Nanobody variants against a Brucella RapZ domain protein

The target is the RapZ C-terminal domain-containing protein from Brucella.

Target sequence: MGLVMYKIMSFGFKYSRPRDIAVIDVRDMRNPHNNMRLRPLTGKDKAVQEFVRKDAQYEQIFDSAAHKLNETGSLAFGCLGGRHRSVAMAELLAAYLRSRGQEVLVIHRELGRFNSPIS

Starting nanobody, numbered sequentially rather than by an antibody scheme: QVQLVETGGGLVQAGGSLRLSCAASGSPISKYTMGWFRQAPGKEREFVATITYVFGIEYYADSVKGRFTISRDNGKNMVYLQMHSLKPEDTAIYYCAARRGGFSRRPSDYDYWGQGTQVTVSS

The predicted pose of the binder on its target:
Amino acid sequence: MGLVMYKIMSFGFKYSRPRDIAVIDVRDMRNPHNNMRLRPLTGKDKAVQEFVRKDAQYEQIFDSAAHKLNETGSLAFGCLGGRHRSVAMAELLAAYLRSRGQEVLVIHRELGRFNSPIS
Amino acid sequence: QVQLVETGGGLVQAGGSLRLSCAASGSPISKYTMGWFRQAPGKEREFVATITYVFGIEYYADSVKGRFTISRDNGKNMVYLQMHSLKPEDTAIYYCAARRGGFSRRPSDYDYWGQGTQVTVSS
């Protein structure tokens, strides 16, 4: 049998919710935006990932996400803006699965949304 | 129904190492989250480590992180706890446990238990 291609998305609830994908709401995690050093970063930055990894809810959210991903093949993490917590969780879960030999597609929906030097 | 039997306990000096084994029978462990718990005299059972069946995710109590490693071999129906840098406060009966479902730190969430194996760490 071939390997399963898992899909992990990040998005922001301030925008439209993704359809036809299970959603894991991480808005109750501590918000990196309240930290001046983390605010200009994204969840792709290690500093944000470490901040998220230290959250008291991290292990429970991570385990629930892993189970959901195994059940459905895809899931989406949502935080308010879609730039810190949801991105960090997606990166952390993807990195773990890849270290276990899994094929994982990661889509950060909001990171390209306002990338417009031509606007 | 899964039956669990722990082995590998014993007496060891502080700083030493031990490897605990948990042999499962009756059912394959491939569908179970497996855990190690411990109980010191006069204390309640406490979480040590868990390894999930979904992706083999490992979780550890803060007191053992960096010193203990949980692993599983579904082909041999075995779970292991490799212990390094042992301290007197690691002295306890160590129990292997199994549950359906994901990660949990609570002993009450585990349905199947072994008889335990004694680990004694002398100073």

All structures here are computed, and every outcome is a prediction from the modelled interface, not a measurement.

The first variant makes Ile57Phe and Glu58His in the binder's CDR2, which would seem to leave predicted affinity far lower. In the template, meaning the best design so far, Ile57 rests against target Phe62 and Tyr96 and hydrogen bonds to Tyr96 through its backbone, while Glu58 has no lasting contact. The variant cannot be placed reliably, so neither change can be singled out.

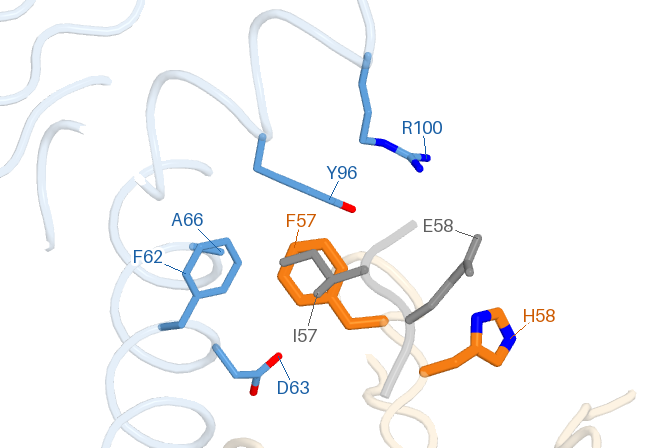
Ile57Phe and Glu58His near target Phe62 and Tyr96, with old side chains gray, new ones orange and target residues blue. These views use one predicted model apiece and draw its polar contacts as dashes; a bond that most other predictions lack is treated as absent in the text.

With Glu58Arg and Tyr59Asp, the binder is predicted to associate far less readily than the template. Its Tyr59 lies against target Glu59 and Asp63 and hydrogen bonds to the latter. No dependable pose emerges, but an aspartate facing these acids would plausibly be repelled.

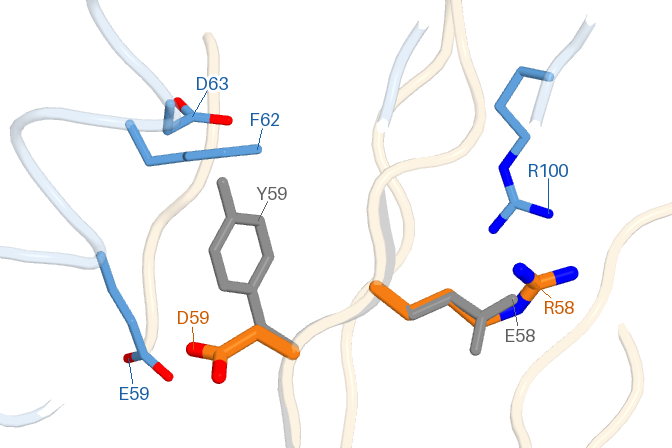
Tyr59Asp and Glu58Arg laid onto the template's pose, near target Glu59, Phe62 and Asp63.

Once Phe55Val and Tyr59Ser are made, the binder is expected to grip far more loosely. Phe55, in CDR2, nestles among target Tyr6, Ala66, Asn70, Leu97 and Gln102. Shrinking both aromatic residues probably removes too much packing, and the variant finds no convincing placement.

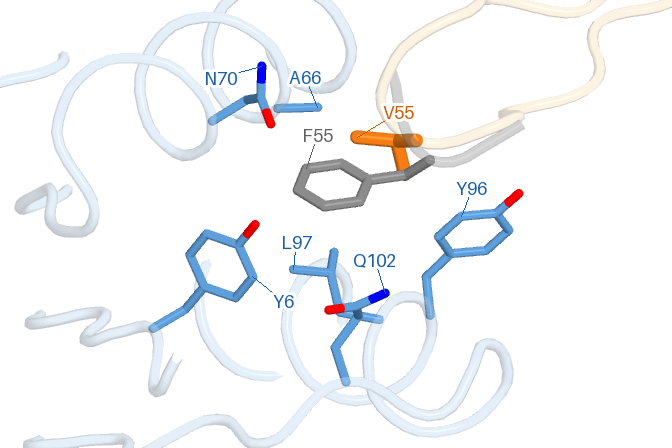
Phe55Val laid onto the template's pose, among target Tyr6, Ala66, Asn70 and Leu97.

Under Tyr53Ser in CDR2 and Gly102Asn in CDR3, predicted binding is worse. Asn102 packs against and hydrogen bonds to target Asp63 and His67, which the glycine only grazes, while Ser53 loses the tyrosine's faint contact with His67. The contacts look richer overall and do not explain the decline.

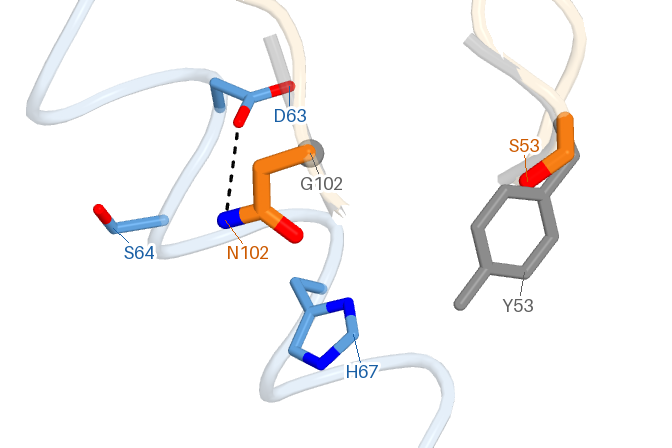
Gly102Asn and Tyr53Ser beside target Asp63, Ser64 and His67.

Bearing Phe103Trp in CDR3, the nanobody is modelled to bind far less strongly. Phe103 leans on target Asp63 and hydrogen bonds to it through the backbone. The larger indole may not fit there, though the variant's pose is too uncertain to tell.

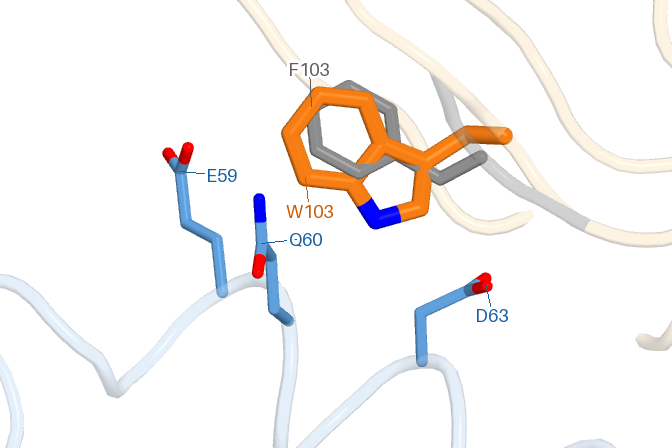
Phe103Trp beside target Glu59, Gln60 and Asp63.

Tyr53Arg with Phe55Tyr leaves a far weaker predicted binder. The pair puts a positive charge where Tyr53 brushes target His67 and adds a hydroxyl to the closely surrounded ring at 55. Without a trustworthy pose, the cause stays open.

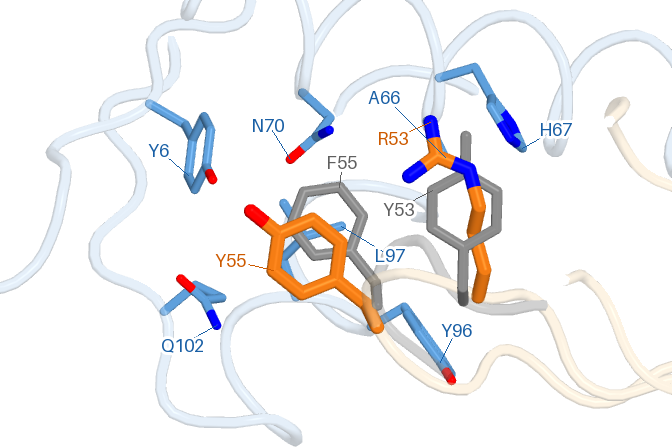
Phe55Tyr and Tyr53Arg laid onto the template's pose, near target Tyr6, His67 and Asn70.

It would seem that Gly56Asp in CDR2, together with Gly102Pro, leaves predicted affinity about where it was. Asp56 keeps the glycine's backbone hydrogen bond to target Tyr96 and adds a salt bridge to target Arg100. Pro102, like the glycine it replaces, only skims target Asp63 and His67. The starting design remains the template.

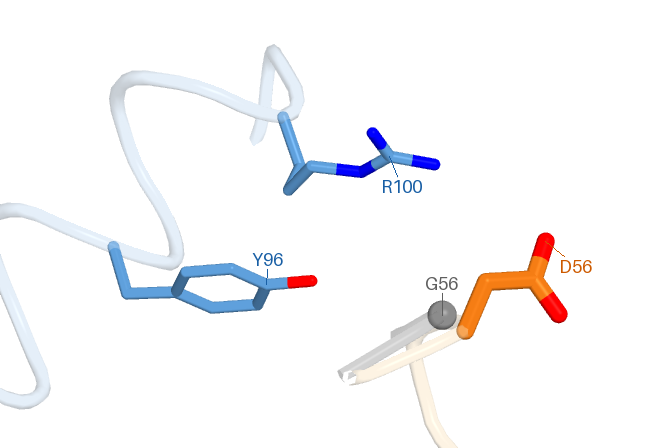
Gly56Asp with target Tyr96 and Arg100.

The variant with Gly56His and, in CDR3, Gly101Tyr is predicted to associate far less readily. Gly56 bonds to target Tyr96 through its backbone, and Gly101 just reaches target His67. Rings at these sites might crowd the interface or reshape the loops, but there is no reliable pose to check.

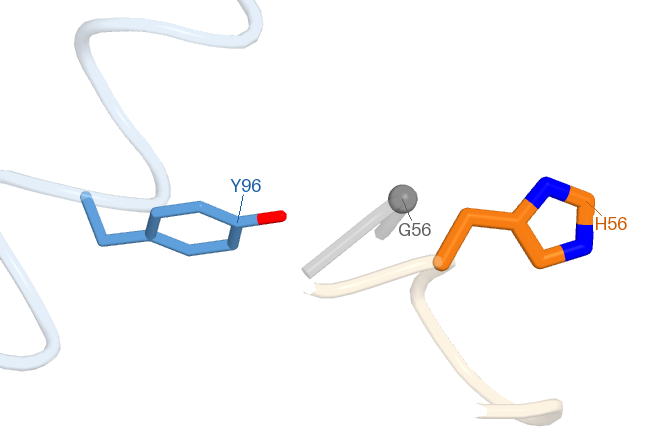
Gly56His beside target Tyr96.

Once Tyr59Trp and the CDR3 change Ser104Lys are made, the binder is expected to grip more tightly. Trp59 gives up the tyrosine's contacts with target Asp63, stays against target Glu59 and reaches target Tyr58 and Phe62. Lys104 gains only a glancing contact with target Gln60, and binder Tyr53 settles against target His67. Broader aromatic packing is a plausible reason, although neither change is tested alone. Both enter the template.

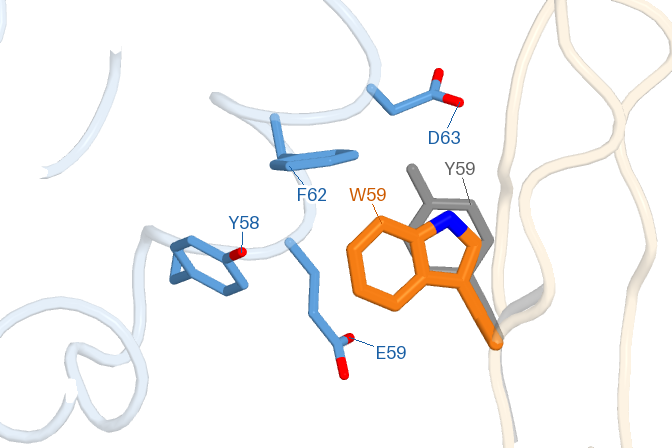
Tyr59Trp with target Tyr58, Glu59, Phe62 and Asp63.

Under Phe55Trp, computed binding is far worse than the new template's. The indole keeps the phenylalanine's packing partners, adds target Leu69 and hydrogen bonds to the backbone of target Ala66. However, the backbone bond from position 55 to target Tyr96 disappears, suggesting that the loop shifts unfavorably to house the larger ring.

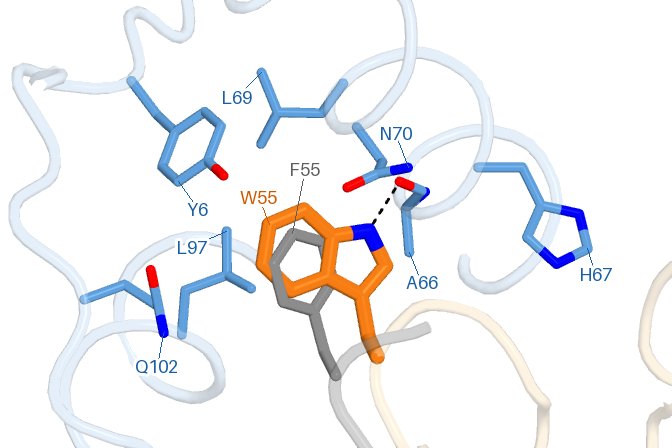
Phe55Trp among target Tyr6, Ala66, Leu69 and Leu97.

Bearing Phe55Trp and Gly56Asp together, the nanobody is predicted to bind more strongly. Trp55 extends the phenylalanine's packing to target Leu69 and Arg100, and its backbone bonds to both Tyr96 and Arg100 of the target. Asp56 keeps its own backbone bond to Tyr96, without the earlier salt bridge, and binder Trp59 gains packing and a hydrogen bond with target Asp63. Only Asp56 separates this variant from the previous one, so it appears to let the tryptophan seat well, perhaps by shaping the loop. The pair is carried forward.

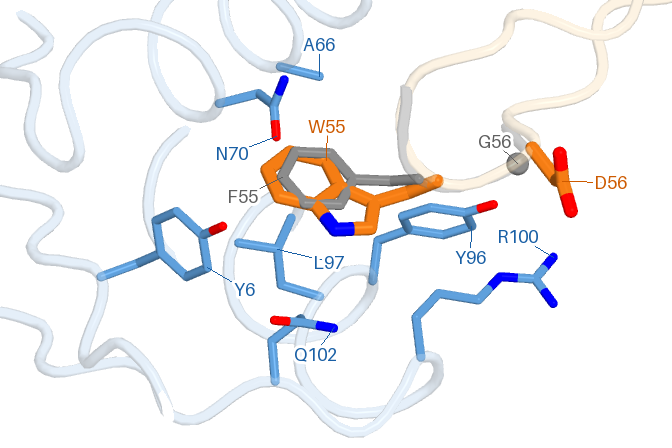
Phe55Trp and Gly56Asp with target Tyr6, Tyr96, Leu97 and Arg100.

Phe103Thr leaves a predicted binder about as good as the template. Threonine trades the ring's packing on target Glu59 and Asp63 for a side-chain hydrogen bond to Asp63, and the backbone bond survives. The ring therefore seems replaceable, but the template keeps Phe103.

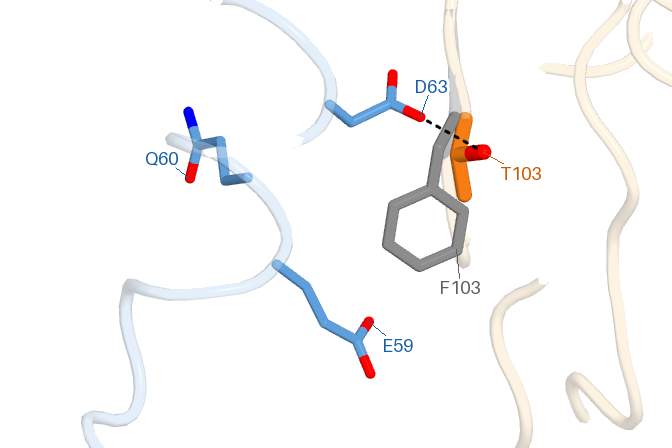
Phe103Thr beside target Glu59, Gln60 and Asp63.

It would seem that Val54Tyr in CDR2 leaves predicted affinity higher. Tyrosine retains the valine's contacts with target Ala66, His67 and Asn70 and reaches along that helix to pack against and hydrogen bond to Asp63. Binder Tyr53 swaps packing on His67 for a hydrogen bond, and Trp59 loses touch with target Tyr58. A long ring with a polar tip apparently suits this helix face, and Tyr54 joins the template.

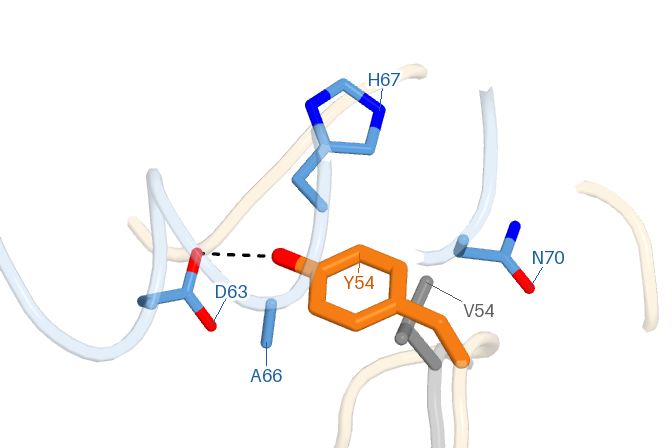
Val54Tyr along target Asp63, Ala66, His67 and Asn70.

With Gly101Arg and Phe103Ile, the binder is modelled to associate far less readily. Ile103 holds target Asp63 as the phenylalanine does, but Arg101 loses the glycine's light touch on target His67, and binder Trp59 loses its hydrogen bond to Asp63. These modest differences hardly account for so large a drop; a disturbed CDR3 shape is one possibility.

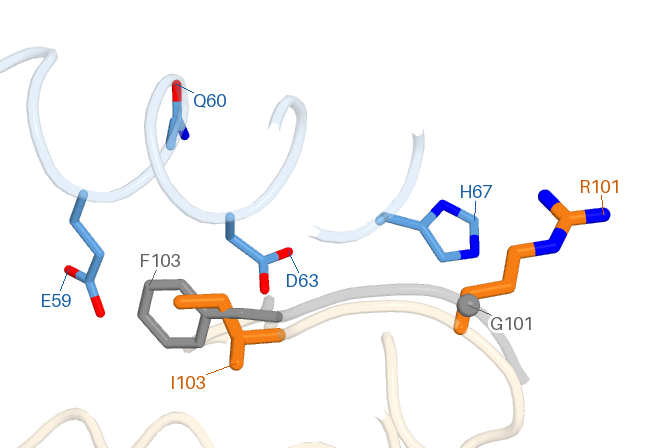
Phe103Ile and Gly101Arg near target Glu59, Asp63 and His67.

Once Trp55Tyr is made, the binder is expected to grip more loosely. Tyrosine gains hydrogen bonds to target Tyr6 and the backbone of target Asn70, but loses target Leu69 and all contact with target Arg100. The new polar bonds seemingly do not make up for the indole's wider reach.

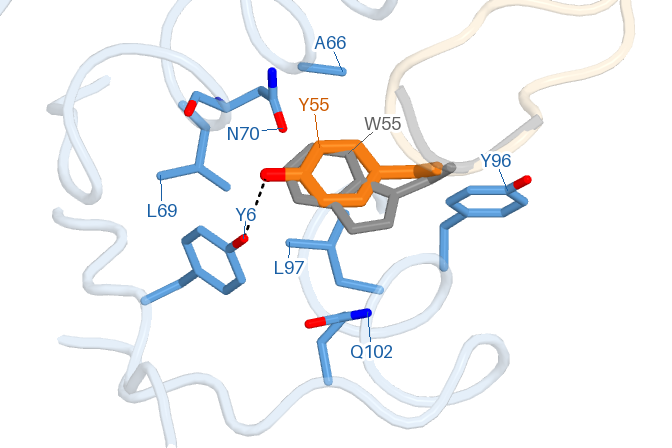
Trp55Tyr among target Tyr6, Leu69, Asn70 and Tyr96.

Under Tyr54Ser and Asp56Asn, predicted binding is far worse, and the pose is unresolved. Serine removes the ring lying along the target helix from Asp63 to Asn70, while asparagine neutralizes the residue that bonds to target Tyr96 and appears to support binder Trp55. Either could be responsible, and neither is kept.

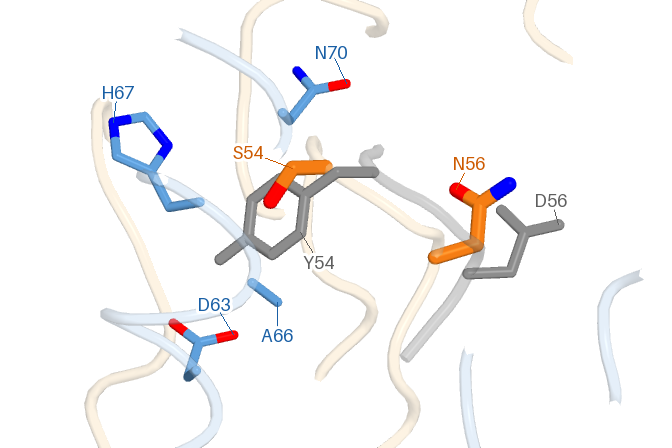
Tyr54Ser and Asp56Asn with target Asp63, Ala66, His67 and Asn70.

The best design carries Val54Tyr, Phe55Trp, Gly56Asp, Tyr59Trp and Ser104Lys. It is predicted to bind far better than the start, with a confidently modelled interface.

Final sequence: QVQLVETGGGLVQAGGSLRLSCAASGSPISKYTMGWFRQAPGKEREFVATITYYWDIEWYADSVKGRFTISRDNGKNMVYLQMHSLKPEDTAIYYCAARRGGFKRRPSDYDYWGQGTQVTVSS

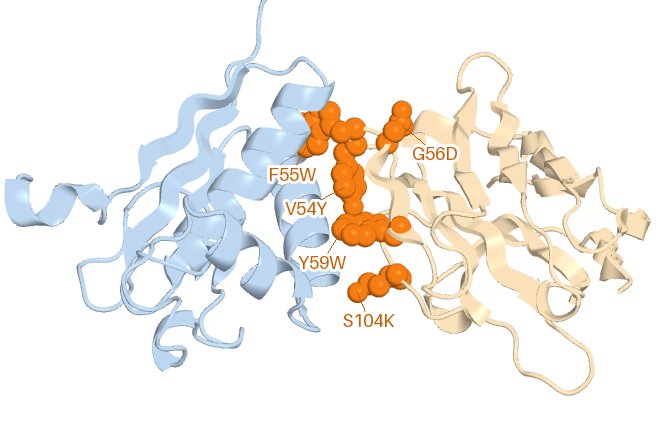
The final complex, with the target pale blue, the binder pale orange and side chains that differ from the start as orange spheres.

The predictions favor an interface carried mainly by the binder's CDR2. They favor tyrosine at 54 along the target helix, tryptophan at 55 among target Tyr6, Leu69, Leu97 and Arg100, provided aspartate sits at 56, and backbone bonds from 55 and 56 to target Tyr96. Binder Ile57 and Trp59 supply hydrophobic cover for target Phe62, and Tyr53 bonds to target His67. The target's acids are met by hydrogen bonds and positive charge: Asp63 by binder Tyr54, Trp59 and the backbone of 103, where phenylalanine or threonine serves, and Glu59 by binder Arg105 and framework Lys65.

The predictions disfavor tryptophan at binder position 103, tyrosine at 55, and tryptophan at 55 beside Gly56. On the weaker evidence of paired changes, they also argue against small side chains at 54, 55 or 59, an acid at 59, a ring at 57, and replacing Tyr53 or Gly101.